# Designing a minibinder against SecB

SecB is a bacterial chaperone that holds proteins unfolded for export. The target here is the version from Eubacteriales, and the sequence may cover just one domain.

Target sequence: MDNIESVLVLKKLVFDNISFNRIDFKSDKDITFNFEIQYGKNKSVENENSDAYRVTLKSTGCKEGEYTISISISGFFSFKIDEEIPEEVKEALISKNAVTILMPYLRSQISLLTAQPGVDSVVLPPLNINKLLEEQ

The site combines an exposed β-strand with a neighbouring helical surface. An 88-residue minibinder lays its first strand along the target's strand and rests two helices on the helical patch.

Starting binder: NKNKNFKPLGAFEITISDGKPKIKLLLPEGDPDYDAIFLKLALQAYIGIREIAKREGMTPKEVKAKAEEAIERIRKVRRAEREAAKNQ

Backbone model:
Amino acid sequence: MDNIESVLVLKKLVFDNISFNRIDFKSDKDITFNFEIQYGKNKSVENENSDAYRVTLKSTGCKEGEYTISISISGFFSFKIDEEIPEEVKEALISKNAVTILMPYLRSQISLLTAQPGVDSVVLPPLNINKLLEEQ
Amino acid sequence: NKNKNFKPLGAFEITISDGKPKIKLLLPEGDPDYDAIFLKLALQAYIGIREIAKREGMTPKEVKAKAEEAIERIRKVRRAEREAAKNQ
Repeated sequence: MDNIESVLVLKKLVFDNISFNRIDFKSDKDITFNFEIQYGKNKSVENENSDAYRVTLKSTGCKEGEYTISISISGFFSFKIDEEIPEEVKEALISKNAVTILMPYLRSQISLLTAQPGVDSVVLPPLNINKLLEEQ
Repeated sequence: NKNKNFKPLGAFEITISDGKPKIKLLLPEGDPDYDAIFLKLALQAYIGIREIAKREGMTPKEVKAKAEEAIERIRKVRRAEREAAKNQ
């Protein structure tokens, strides 16, 4: 079973957008991050004759009255044995594993953006998105 | 979402209050023939068929065909279950 997770291969990772915008010096308000996860089929960055799956994780952070953050990261994934795998299974593997792969990069960037002077640092907890979706 | 190249997979919100995270799941309405439960069942069926293939030496195309067959059965059962629930 351990080789089912290895069939989804990250080929390229890019940040689509990284921004921090300060409104004022400090507030006692909570910070809230919203995350949106989506995917699509695209031409391969390395080979235009093959398919790649782009998974995008967007986050917007808002500490009311103090600052906003906007980050978008995209991973380009492919399957090792593409011809063996039904489309529904490809989507299942993408939904399950791609977000798990991308989230640490996003968490790291949020930490980096909030490690600057004049900002209280933010370290997001480790998240198991698949477990959260299953508990609904 | 006709004008976008992407399909939504999910959304969530994290609030940090007094150093403690609170997580709120924000799921959009999904296609019942293609929701998270269906995809999980499809993956499980595929994994099971792959295990059989290791023992019996099936080709990748044979594995795909078997998996597509199992997935279609899952889809039909789930459609029937939804129709039965609507008549309750």

Nothing here is measured in a lab: both the structures and the outcomes are computed. Each design is made from, and compared with, the best one so far, which I call the reference.

## The N-terminal end and helix 1

The first design is F6→T + Y46→K. Following these substitutions, the complex shows severely impaired predicted binding, and the model cannot place the binder reliably. In the reference, binder F6 lies against target Q38, Y39, G40 and R54. Binder Y46 nestles among target I4, I85, P86 and V89 and hydrogen-bonds to target E84. Losing either aromatic ring could be costly, but the pair doesn't tell us which matters.

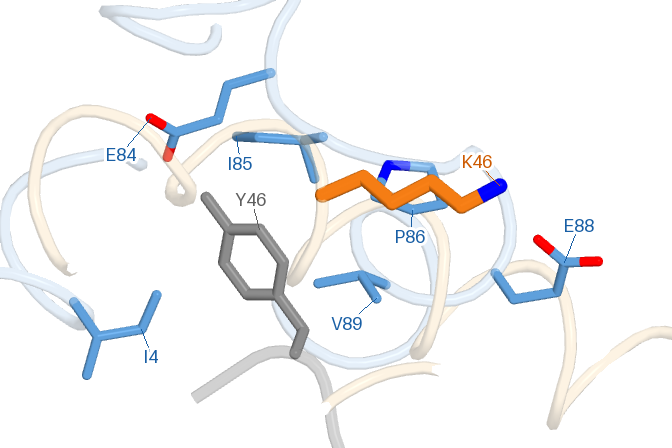
Y46→K laid onto the reference pose near target I4, E84, P86 and V89, with the old side chain gray, the new one orange and target residues blue. The close-ups each come from a single predicted structure, whose polar contacts are dashed; a bond that most other predictions lack is treated as absent in the text.

In this binder, N1→H does not appreciably alter predicted binding. Neither side chain keeps a steady hold on the target, as is common at a chain end. Binder A11 slips off target E36, with no evident cost.

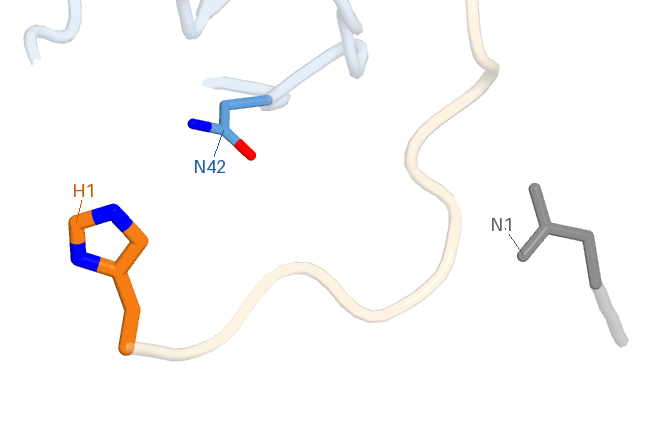
N1→H near target N42, with the old binder laid onto the new pose.

The L43→A + E51→K variant is predicted to bind less tightly than the reference. Binder L43 sits against target A92 and L93, whereas alanine only grazes V89 and A92. The new K51 reaches target D2, where the glutamate had no stable partner, and binder Y34 loses its packing against target E88 and E91. Thinner hydrophobic packing is a plausible cause, though neither substitution is tested alone.

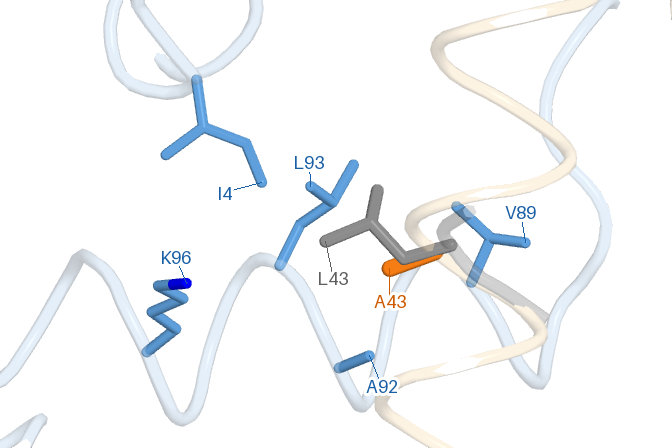
L43→A beside target V89, A92 and L93.

What K7→Y does to predicted binding is leave it about as is. Tyrosine gives up the salt bridge to target E91 but keeps the backbone hydrogen bond and side-chain contact with target Y39. That suggests the salt bridge is dispensable here. The starting binder remains the reference.

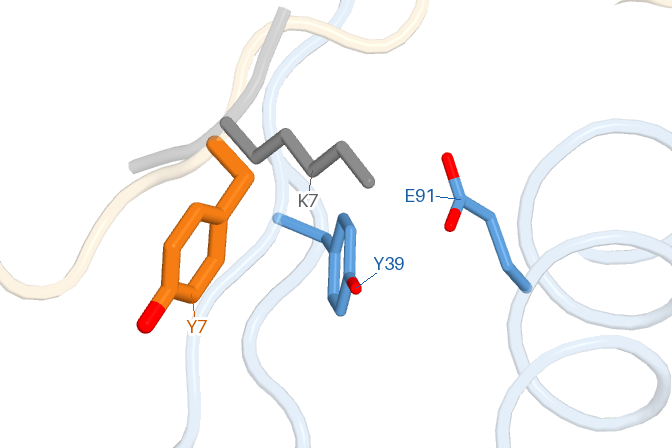
K7→Y beside target Y39 and E91.

## The paired strand and its surroundings

Following F6→M + E13→R, the complex shows improved predicted binding. Binder M6 still covers target Q38, Y39 and R54, though no longer G40. Binder R13 keeps the glutamate's contact with target T32 and adds a hydrogen bond to target N34. Some contacts disappear, including binder T15's hydrogen bond to target T32.

Arginine may suit a target strand flanked by acidic D30 and E36, but the credit belongs to the pair. Both substitutions carry forward into the new reference.

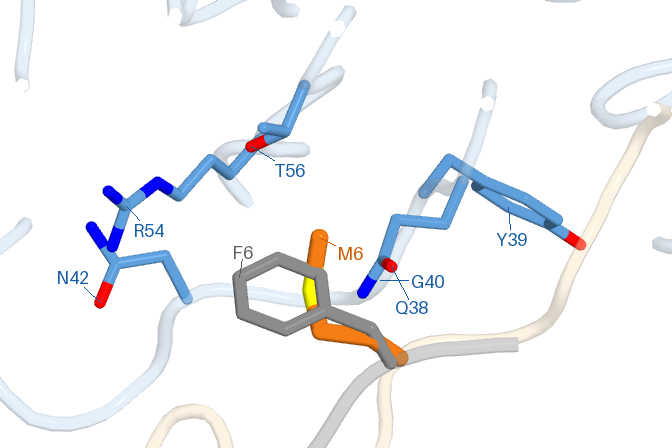
F6→M beside target Q38, Y39, G40 and R54.

R13→Q makes little difference to this binder's predicted binding. Glutamine also touches target T32 and hydrogen-bonds to N34, while binder T15 and I16 recover their side-chain contacts with target T32 and I31. So a positive charge seems unnecessary, and a long polar side chain may be enough. The reference keeps R13.

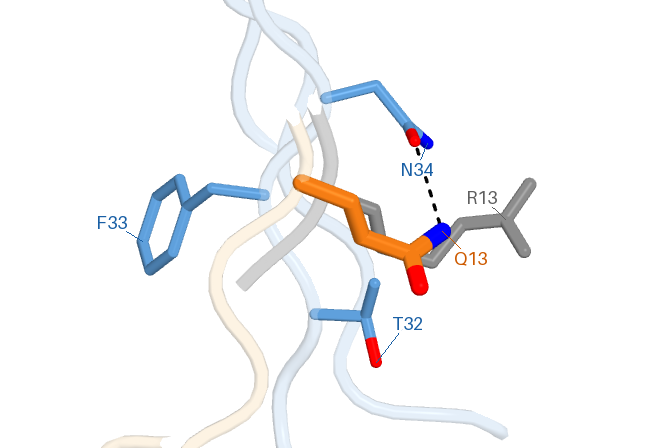
R13→Q beside target T32, F33 and N34.

The complex with the L25→I + L43→I variant is expected to be weaker than the reference. Binder I25 meets target L132 and Q136 just as leucine does, and I43 touches target A92 as well as L93. Elsewhere, binder L39 and I71 lose contact with target E91 and E88, respectively. The local contacts don't explain the drop. Isoleucine's β-branch could disturb helix 1, but either substitution might be responsible.

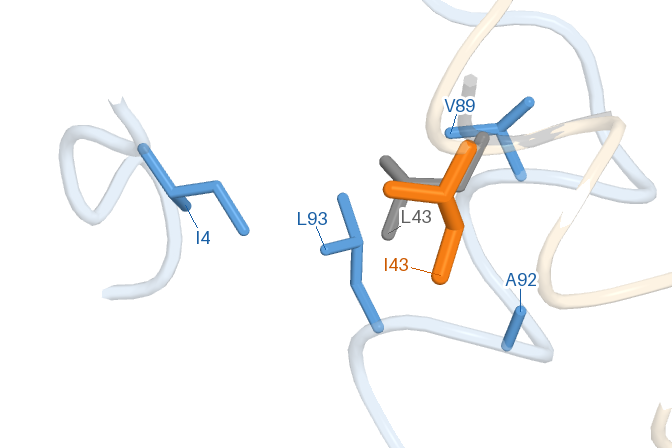
L43→I beside target V89, A92 and L93.

The predicted effect of S17→L is to weaken binding. At the end of the binder's first strand, serine hydrogen-bonds to target D30, whereas leucine can only lean against it. Binder I16 regains its packing on target I31, yet a greasy side chain is probably a poor partner for a carboxylate.

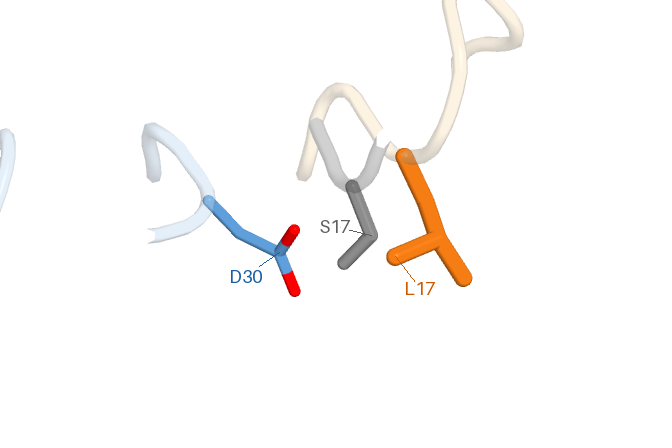
S17→L beside target D30.

## Helix 2 and the other contact surfaces

After P60→M, predicted binding is badly impaired, and no dependable pose emerges. Binder P60 sits at the start of helix 2, against target E83 and E84. Proline is compact, rigid and comfortable in a helix's first turn, so long, flexible methionine may spoil the fit, the local shape, or both.

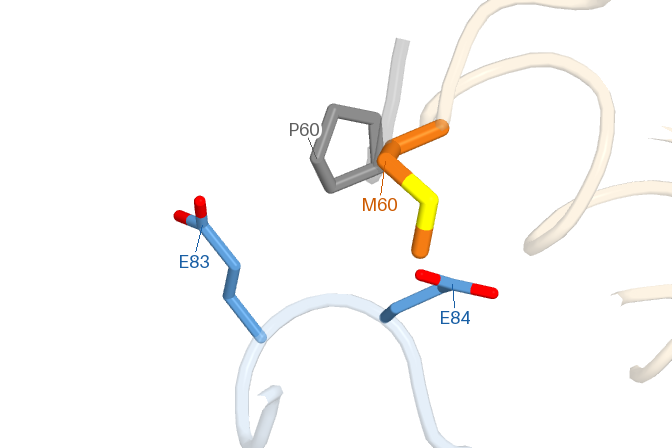
P60→M laid onto the reference pose beside target E83 and E84.

In this binder, A67→L + E68→Y sharply reduces predicted binding, again leaving the pose uncertain. Both original residues lie in helix 2 and touch target P86. Larger side chains could crowd that proline and push the helix away, although this design can't separate their effects.

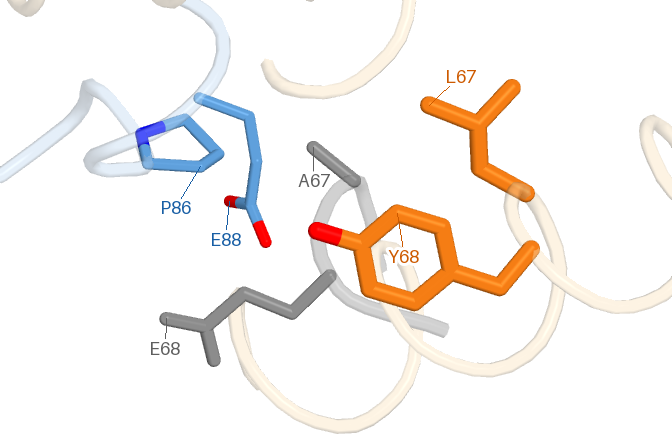
A67→L + E68→Y laid onto the reference pose near target P86 and E88.

The K64→V variant is predicted to bind far less tightly than the reference, with no trustworthy pose to inspect. Binder K64 stretches along target E84, I85 and P86. Valine is much shorter, is a poorer helix former and removes a positive charge from an acidic neighbourhood. Any of those could contribute.

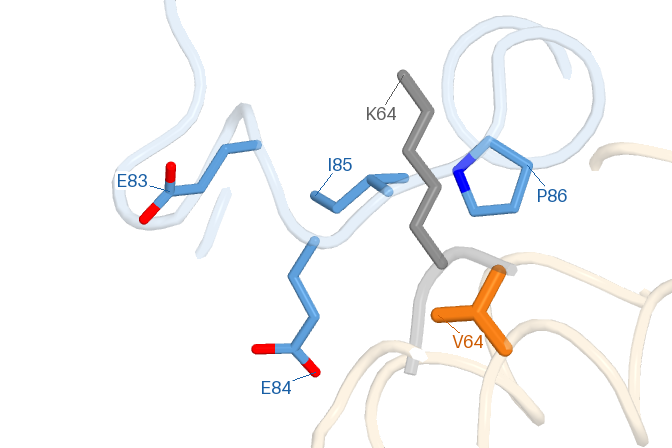
K64→V laid onto the reference pose beside target E83, E84, I85 and P86.

Back on the binder's first strand, R13→T weakens predicted binding. Threonine touches target N34 but loses the hydrogen bond to it, along with the contact with T32. Binder T15 regains its bond to target T32, while A11 leaves target E36. Since arginine and glutamine both bond to N34 and fare alike, threonine's problem is probably its short reach.

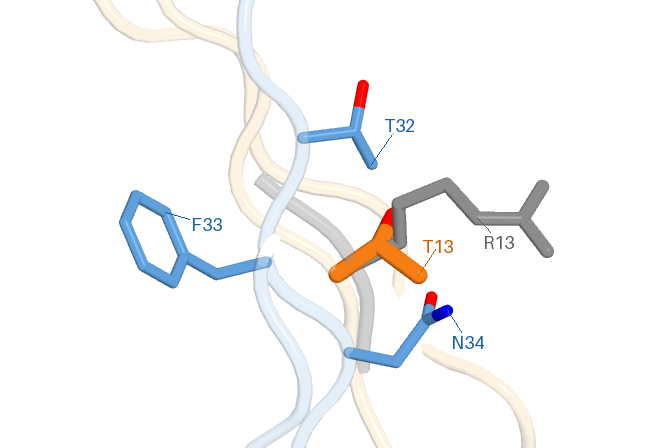
R13→T beside target T32, F33 and N34.

Following A67→N, the complex shows greatly impaired predicted binding. The asparagine still touches target P86, but binder Y46 loses its hydrogen bond to target E84, F12 leaves target I129, and L39 leaves target E91. Such scattered losses suggest that a bigger, polar residue shifts how the binder sits. Together with the earlier leucine-containing design, this points to very little room at position 67.

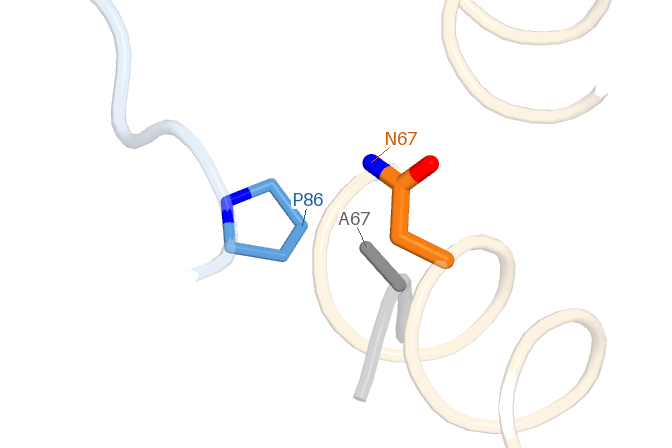
A67→N beside target P86.

N3→D + L43→K cuts this binder's predicted binding steeply, and the model settles on no clear pose. Binder N3 only brushes target R54, while L43 rests on target L93. Putting a charge into that hydrophobic contact is the likelier problem. Every design that changes L43 fares worse, but each also carries a second substitution, so that remains an inference.

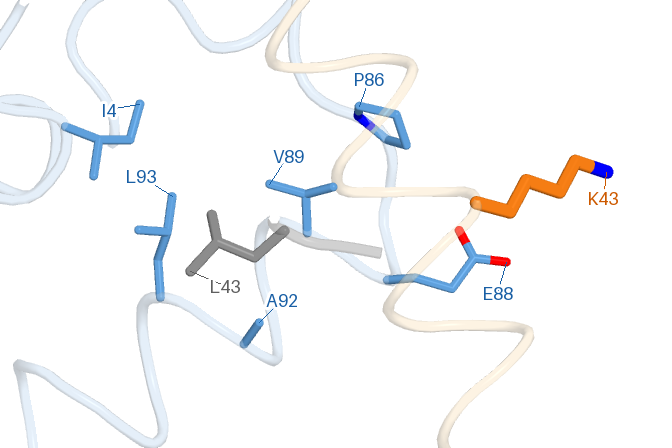
L43→K laid onto the reference pose near target V89, A92 and L93.

## The groove beside the strand and the helical patch

The complex between the target and the G10→F variant is predicted to be tighter than the reference. Glycine offers only a backbone hydrogen bond to target I37. Phenylalanine keeps it and sets a ring among target I37, S95, V99 and L133. Binder F12 trades target I129 for L132, and binder A36 picks up target L133.

The ring appears to fill a mostly hydrophobic space that glycine leaves empty, without disturbing the strand pairing. This substitution stands alone, so it earns the credit, and the design becomes the reference.

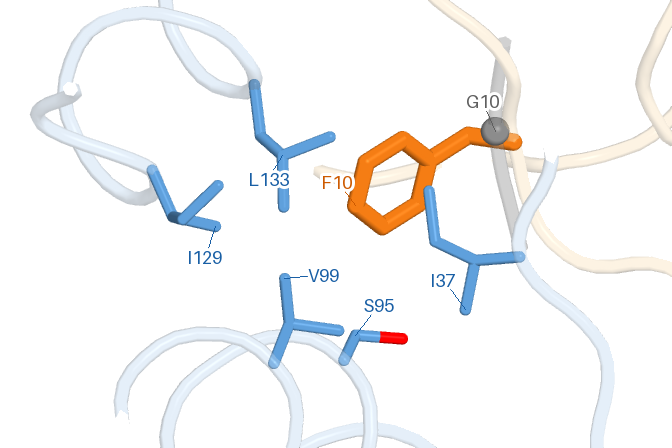
G10→F among target I37, S95, V99, I129 and L133.

What Y46→R + P60→R does to predicted binding is weaken it drastically, leaving no credible pose. Arginines might seem a good match for target E83 and E84. However, they replace binder Y46's ring against target I4, I85, P86 and V89, and binder P60's snug fit against target I81, E83 and E84. Shape probably matters more than opposite charge here. P60 is already known to be sensitive in these predictions, so Y46's share is unclear.

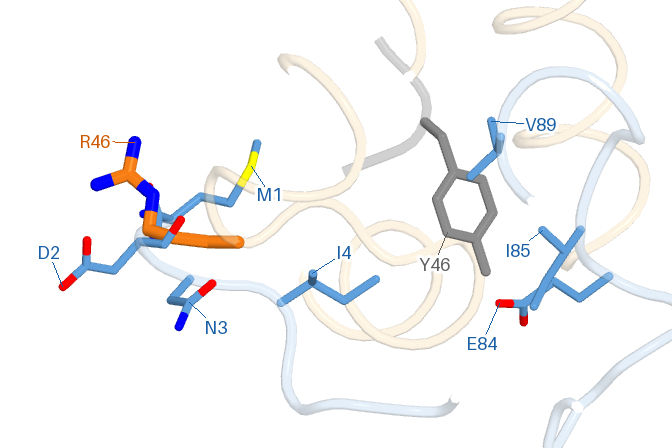
Y46→R laid onto the reference pose near target I4, E84, I85 and V89.

With L9→Y + A11→E, the complex shows much poorer predicted binding. Binder L9 makes a backbone hydrogen bond to target I37 and lies against I37, Y39 and E91. Tyrosine loses these and bonds to target E36 instead. Binder A11 also touches E36, so glutamate there brings like charges together. The salt bridge from binder K7 to target E91 goes too. Disrupted strand pairing and repulsion are both plausible causes.

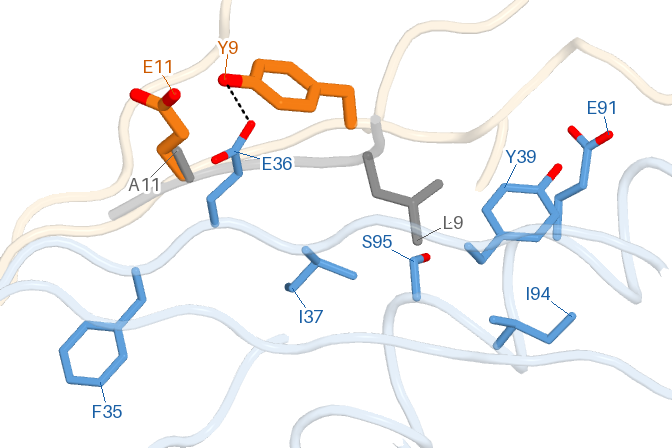
L9→Y + A11→E near target E36, I37, Y39 and E91.

## What SecB wants from a binder

The best design overall carries F6→M + G10→F + E13→R. It is predicted to bind far better than the starting binder, with a confidently modelled interface.

Final binder: NKNKNMKPLFAFRITISDGKPKIKLLLPEGDPDYDAIFLKLALQAYIGIREIAKREGMTPKEVKAKAEEAIERIRKVRRAEREAAKNQ

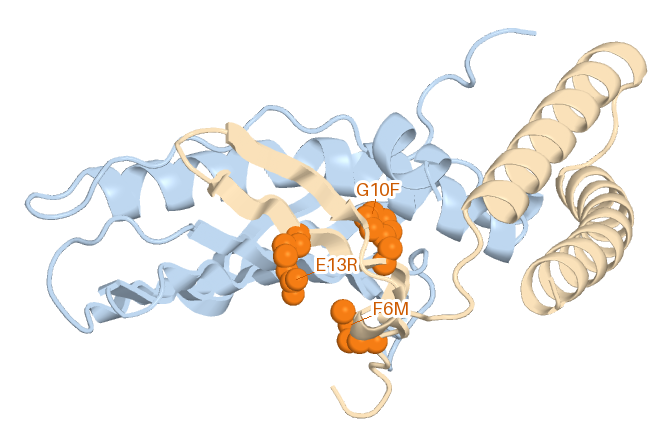
The final complex, with the target pale blue, the binder pale orange and side chains that differ from the start shown as orange spheres.

The predictions favor a continuous strand pairing, from binder K7 to I16, along target Y39 to I31. Hydrophobic binder residues L9, F10, F12 and I14 line it, with the aromatic at position 10 reaching target V99 and L133. On the polar side, they favor arginine or glutamine at binder 13 for target N34, and serine over leucine at binder 17 for target D30. Binder positions 1 and 7 tolerate the substitutions tried.

On the helical patch, the predictions favor keeping the close fit around target E84 to P86, with binder P60, K64 and a small A67. Binder L43 and Y46 also look worth keeping, though that evidence comes only from paired substitutions.

Avoid a short side chain at binder 13 and extra bulk against target P86. More tentatively, avoid acid beside target E36 and charged residues in place of the hydrophobic contacts on helix 1.